Q: The target is high-potential iron-sulfur protein from Betaproteobacteria: MADISRRTWLKGIAITAVAVPLAGVATQASAAKNDASRKALQYQDTPKNGNACAGCMQFVPGKDAKSPGGCKVIPGDNEISPNGWCAAWVKKA

The starting nanobody, numbered sequentially along its chain, is: EVQLVESGGGLVQTGDSLRLSCAASGSDSYFLLMAWFRQAPGKQRELVARVDDDGRLDYADFAKVRFTISRDTAKQTVYLQMSSLRPEDTAVYYCAVLDHYGLYWGQGTQVTVSS

Folding the sequences together gives this model.
Amino acid sequence: MADISRRTWLKGIAITAVAVPLAGVATQASAAKNDASRKALQYQDTPKNGNACAGCMQFVPGKDAKSPGGCKVIPGDNEISPNGWCAAWVKKA
Amino acid sequence: EVQLVESGGGLVQTGDSLRLSCAASGSDSYFLLMAWFRQAPGKQRELVARVDDDGRLDYADFAKVRFTISRDTAKQTVYLQMSSLRPEDTAVYYCAVLDHYGLYWGQGTQVTVSS
Repeated sequence: MADISRRTWLKGIAITAVAVPLAGVATQASAAKNDASRKALQYQDTPKNGNACAGCMQFVPGKDAKSPGGCKVIPGDNEISPNGWCAAWVKKA
Repeated sequence: EVQLVESGGGLVQTGDSLRLSCAASGSDSYFLLMAWFRQAPGKQRELVARVDDDGRLDYADFAKVRFTISRDTAKQTVYLQMSSLRPEDTAVYYCAVLDHYGLYWGQGTQVTVSS
């Protein structure tokens, strides 16, 4: 039993693997798209009716105004265009 | 916490009308957006119509002529009036609402349009 394919060990360790996840900040430095949520909310990289992510309450800005950012309703995605749009778009207060 | 109660779905024939309702409770929330989506079997969920807190309406192209969204802010209820229904409108219709905490989905109501 030299291999670690025994799932019972991994069940007990899943919590500690979670404790390392922010080494996964490197994965956030990598481009990542949440294709399922983009499709469900009909995300597009261009404005719709003059409305764009940069003016949306849900948008999480990137490095600067031109950089890709995030969206609170499309979790895990760091490629949201400030010129994009989705069906959950709402005007910034 | 927001709870959504959808109603008004059912089995109808081509050409019929249905009115879907979605009542939002958890009552003190200000809803920035109320919307209807639909998902046919084996297909991706798609927007049908949405209304924001300024009263702006957006419709999917397939819905622009045949469907009307409206909201009653006093009752925190959003409606979808569907007319001239076709078999391709067969889907589960989901209510969605957005407040400043997040986006919430209803459990869905089945609409089946027979030829």

A: Every structure and effect here is a computed prediction, unconfirmed by experiment.

Q: What does Arg50Leu do in the binder's CDR2?

A: Computed binding goes down sharply. Arg50 hydrogen-bonds to the backbone of target Ala87 and Trp89 and rests against Ala87, whereas the mutant has no reliable placement. Leucine's side chain cannot donate hydrogen bonds, which probably costs the binder an anchor.

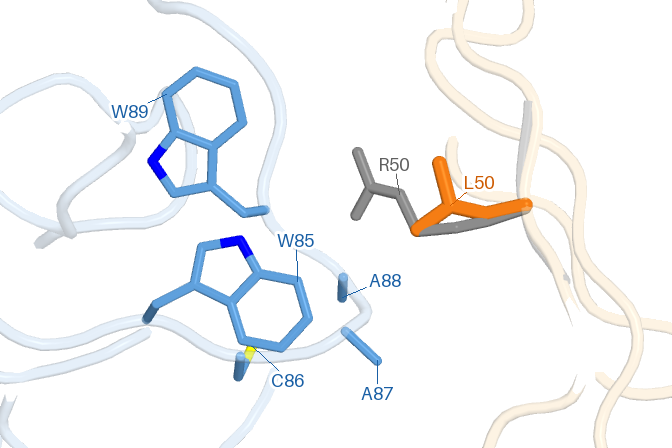
Arg50Leu, overlaid on the earlier pose near target Ala87 and Trp89, with the old side chain gray, the new one orange and target residues blue. The close-ups each come from a single predicted structure, whose polar contacts are dashed; the text follows the consensus of the predictions, so the two can differ.

Q: What about Leu32Val + Leu103Ile, in CDR1 and CDR3?

A: Predicted affinity falls. Val32 still meets target Met57 and Val90, but Ile103 keeps target Val73 while losing Leu41. The salt bridge from binder Asp54 to target Lys91 also disappears. Either loss could matter, and the starting design remains the incumbent.

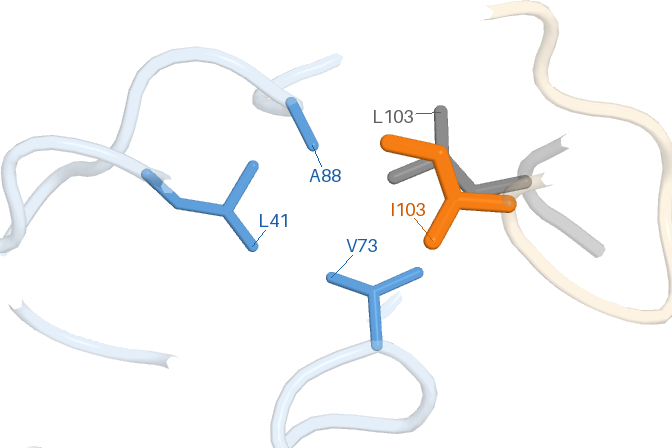
Leu103Ile with target Leu41, Val73 and Ala88.

Q: And Leu33Ala + Leu103Pro, in the same loops?

A: The pair is expected to hurt badly. Leu33 normally covers target Ala88 and Val90, and Leu103 covers Leu41 and Val73, but this mutant cannot be docked with confidence. Alanine offers less hydrophobic surface and proline constrains the backbone, so either could be responsible.

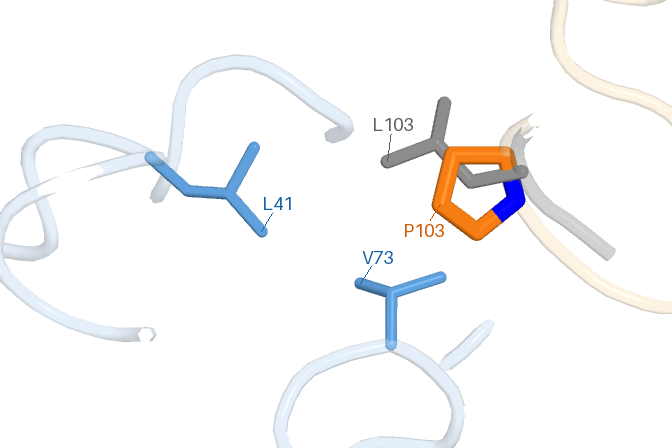
Leu103Pro, overlaid on the earlier pose beside target Leu41 and Val73.

Q: How does Leu32His + Asp53Tyr fare?

A: It is predicted to boost binding and becomes the incumbent. In CDR2, Asp53 has no lasting contact, while Tyr53 lies against target Met57 and Val90 and hydrogen-bonds to the Lys91 backbone. His32 retains leucine's partners, though binder Leu98 loses Val90. Tyrosine, with a broad ring and a polar tip, plausibly supplies the gain, but it is not tested alone.

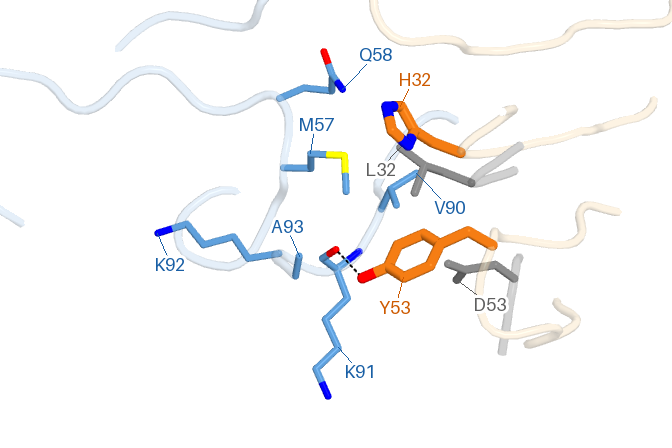
Leu32His + Asp53Tyr with target Met57, Val90 and Lys91.

Q: From there, what does Leu33Ile + Tyr53Ser do?

A: Predicted affinity falls steeply. Ile33 still touches target Ala88 and Val90, but Ser53 gives up all of tyrosine's contacts. Serine is probably too short to reach, although isoleucine may share the blame.

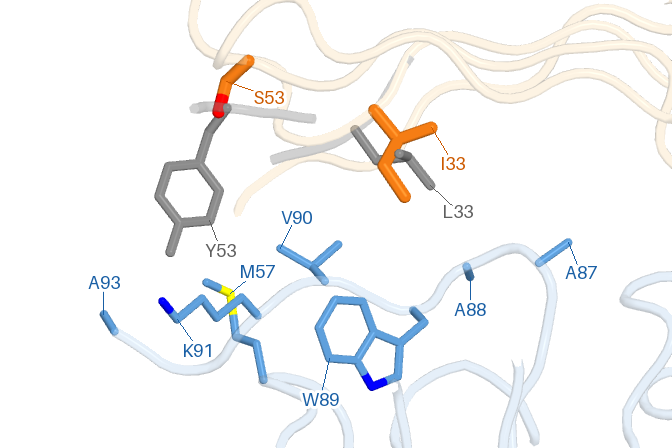
Leu33Ile + Tyr53Ser with target Met57, Ala88, Val90 and Lys91.

Q: What happens with His32Val + Leu103Tyr?

A: It is expected to reduce affinity greatly. Val32 keeps target Met57 and Val90, while Tyr103 keeps Leu41 and Val73 and adds Ala88. These contacts do not explain the drop, and they show that touching more residues need not help.

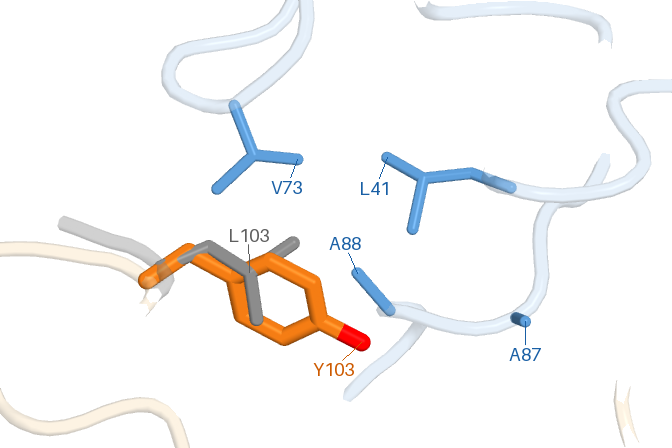
Leu103Tyr with target Leu41, Val73 and Ala88.

Q: And Asp58Trp, in CDR2?

A: Computed binding goes far down. Binder Asp58 only grazes target Asn49 and Trp85, yet with tryptophan the complex has no dependable arrangement. The large ring may not fit at this edge.

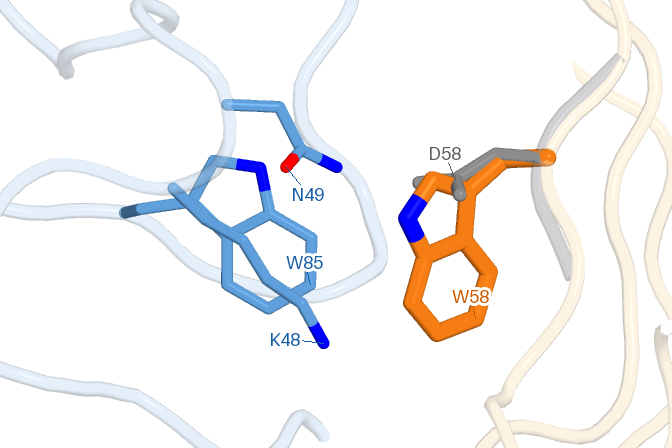
Asp58Trp, overlaid on the earlier pose near target Asn49 and Trp85.

Q: What about Arg56Trp, in that same loop?

A: This replacement is expected to hurt. Arg56 sits near the similarly positive target Lys91, while Trp56 merely brushes target Asn51. Removing a possible repulsion brings no net benefit, and the contacts leave the decline unexplained.

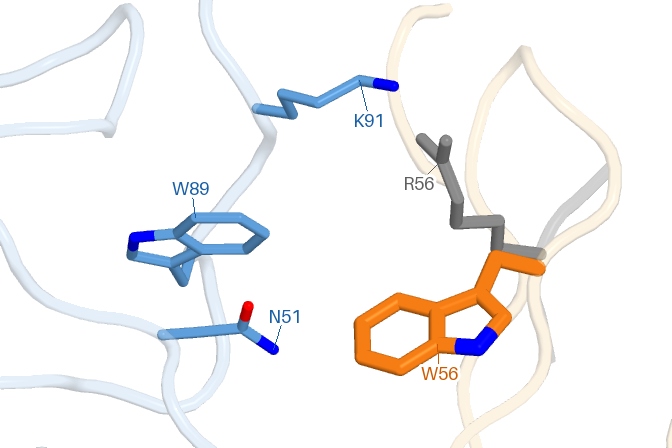
Arg56Trp with target Asn51, Trp89 and Lys91.

Q: How does CDR3 take Leu98Pro + Leu103Glu?

A: Predicted affinity plunges. In the incumbent, Leu98 leans on target Gln58 and Leu103 on Leu41 and Val73; the mutant finds no convincing position. Proline may distort the loop, and glutamate would bring a charge to a hydrophobic patch.

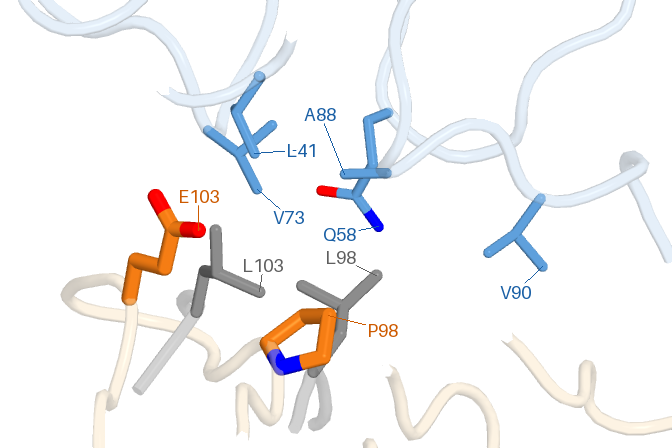
Leu98Pro + Leu103Glu, overlaid on the earlier pose near target Leu41, Gln58 and Val73.

Q: And Tyr53Ile + Leu103Val?

A: Together they are predicted to diminish binding severely, and the mutant's placement is uncertain. Isoleucine lacks the ring that meets target Met57 and Val90 and has no hydroxyl to offer Lys91. Valine may fall short of spanning Leu41 and Val73. The two effects cannot be separated.

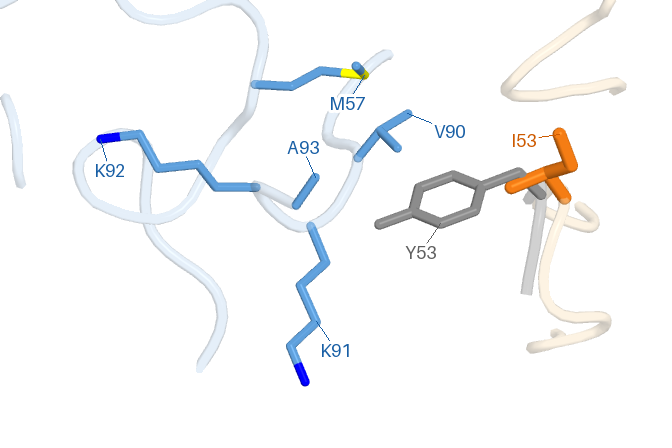
Tyr53Ile with target Met57, Val90 and Lys91.

Q: What does Arg50Leu + Leu98Ile give?

A: Computed binding goes down heavily. No trustworthy complex emerges to show whether Ile98 keeps leucine's contact with target Gln58. Arg50Leu, which removes the hydrogen bonds to Ala87 and Trp89, has a similar effect alone and could account for this one.

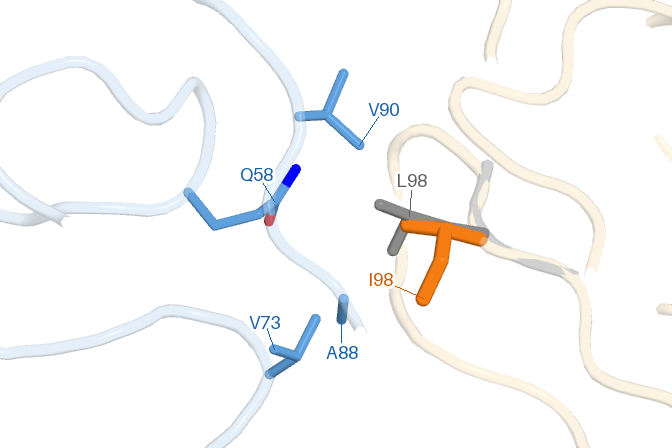
Leu98Ile, overlaid on the earlier pose near target Gln58, Val73 and Ala88.

Q: What about Leu98Gln?

A: It is expected to enhance affinity, and this mutant takes over as the incumbent. Leu98 simply rests against target Gln58. Gln98 keeps that contact, reaches Val73, and hydrogen-bonds to both Gln58 and the Ala88 backbone. Binder Asp99 also gains a backbone hydrogen bond to Gln58. The amide apparently satisfies polar groups that leucine cannot.

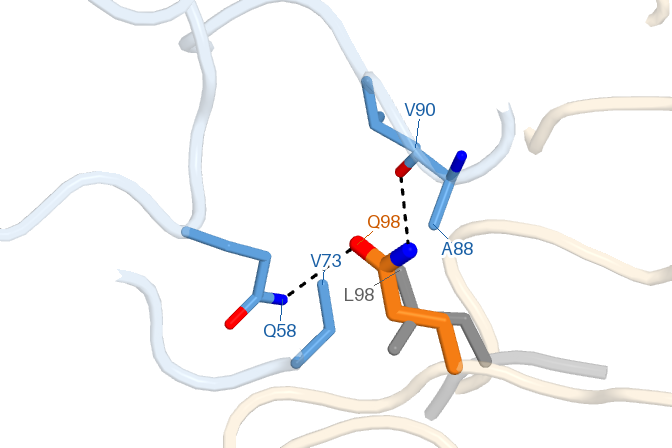
Leu98Gln with target Gln58, Val73 and Ala88.

Q: And Gly102Ile + Leu103Met, further along CDR3?

A: Predicted affinity falls a long way. Gly102 lightly touches target Gln58, Lys72 and Val73, whereas Ile102 has no steady partner, and Met103 keeps Val73 but loses Leu41. The binder shifts, bringing its Tyr101 against target Lys72 and its Arg56 near the positive Lys91. Binder Phe37, Gln44 and Asp99 lose their holds on target Leu41, Lys39 and Gln58, respectively. Added bulk in place of glycine may drive the shift, though methionine could contribute.

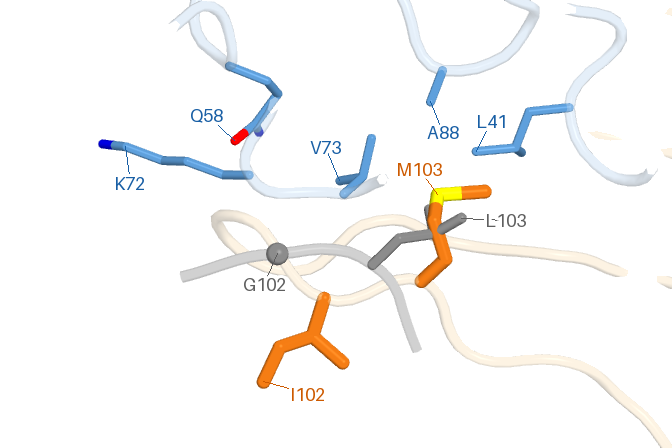
Gly102Ile + Leu103Met with target Leu41, Gln58, Lys72 and Val73.

Q: How does Leu33Ile + Tyr101Phe compare?

A: It is expected to hurt considerably. Ile33 retains target Ala88 and Val90, and Phe101 in CDR3 skims Lys72 as tyrosine does, so the contacts offer no explanation. Both mutants carrying Ile33 fare poorly, hinting that its branching is unsuitable, but neither isolates it.

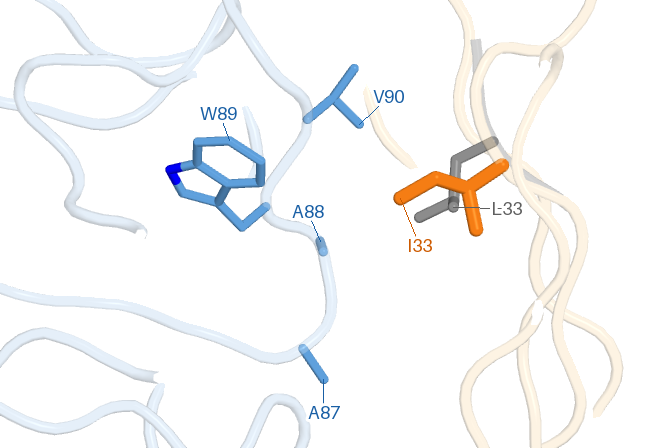
Leu33Ile with target Ala88 and Val90.

Q: And Leu33Phe?

A: Computed binding goes down drastically. Where leucine nestles against target Ala88 and Val90, phenylalanine yields no credible docking. Alongside the alanine and isoleucine mutants, this suggests that the site needs leucine's shape as well as its hydrophobicity.

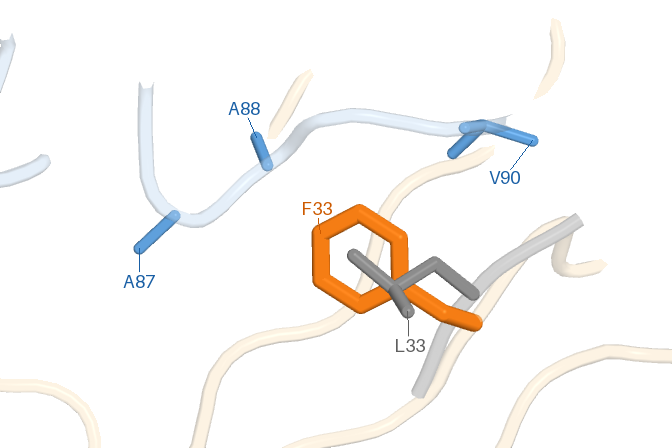
Leu33Phe with target Ala87, Ala88 and Val90.

Q: What does His32Leu + Tyr101Glu do?

A: Predicted affinity rises, making this the incumbent. His32 by now touches only target Met57, while Leu32 meets Val90 too, and binder Gln98 also gains Val90. Glu101, like tyrosine, just grazes target Lys72. Better hydrophobic coverage or attraction to that lysine could help, although no salt bridge appears and neither replacement is isolated.

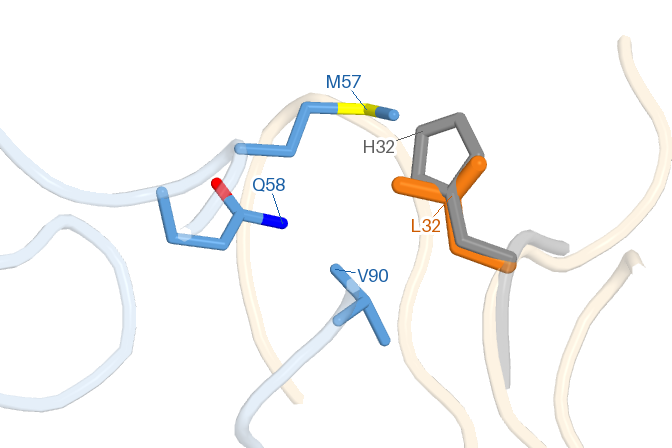
His32Leu with target Met57, Gln58 and Val90.

Q: And Leu32Pro?

A: It is predicted to diminish binding. Pro32 keeps target Met57 but loses Val90. Binder Gln98 also loses Val90, while Tyr53 gains it. Proline's shorter reach or rigid backbone probably suits this patch less well.

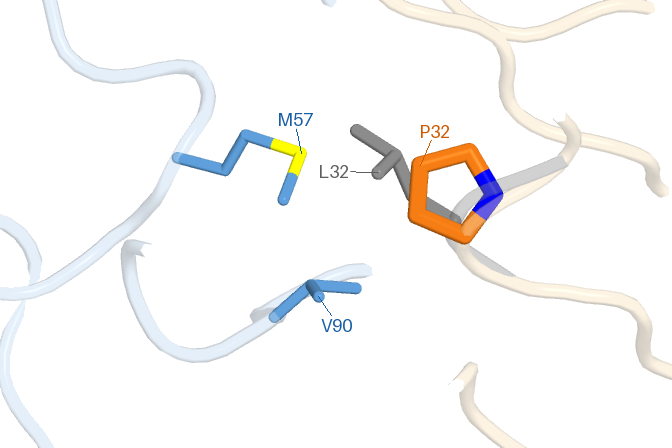
Leu32Pro with target Met57 and Val90, the old binder overlaid on the new pose.

Q: Which design is best overall?

A: The incumbent carries Asp53Tyr + Leu98Gln + Tyr101Glu, with Leu32 restored. Its computed binding is far above the start's, and its interface is predicted with confidence.

Its sequence is: EVQLVESGGGLVQTGDSLRLSCAASGSDSYFLLMAWFRQAPGKQRELVARVDYDGRLDYADFAKVRFTISRDTAKQTVYLQMSSLRPEDTAVYYCAVQDHEGLYWGQGTQVTVSS

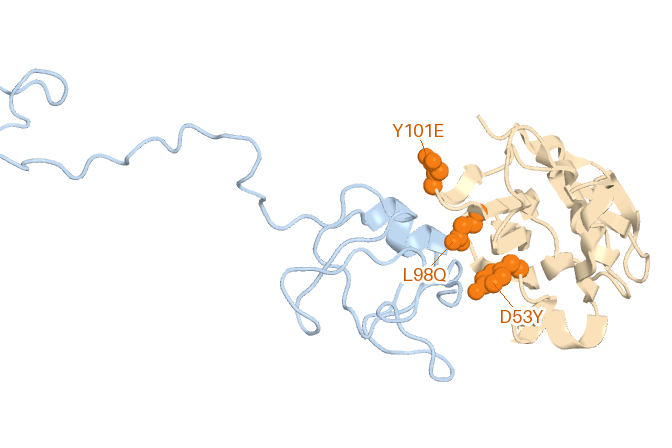
The final complex, with the target pale blue, the binder pale orange and side chains that differ from the start as orange spheres.

Q: What does this target want from a binder?

A: The predictions favor well-fitted hydrophobic side chains alongside hydrogen bonds to the target's backbone. Binder Leu32 and Leu33 cover target Met57, Ala88 and Val90. Leu103 spans target Leu41 and Val73, with framework Phe37 and Trp105 also meeting Leu41. Binder Arg50 bonds to the backbone of Ala87 and Trp89, Tyr53 to that of Lys91, and Gln98 to that of Ala88 as well as to Gln58. Framework Leu47 adds a backbone bond to target Gln42.

They favor keeping a long hydrogen-bond donor at binder position 50, a polar aromatic at 53 and an amide at 98, with glutamate acceptable at 101. They argue against proline at 32, phenylalanine at 33 and tryptophan at 56 or 58. Replacing Gly102 or Leu103 also looks unwise, though that evidence comes only from paired replacements.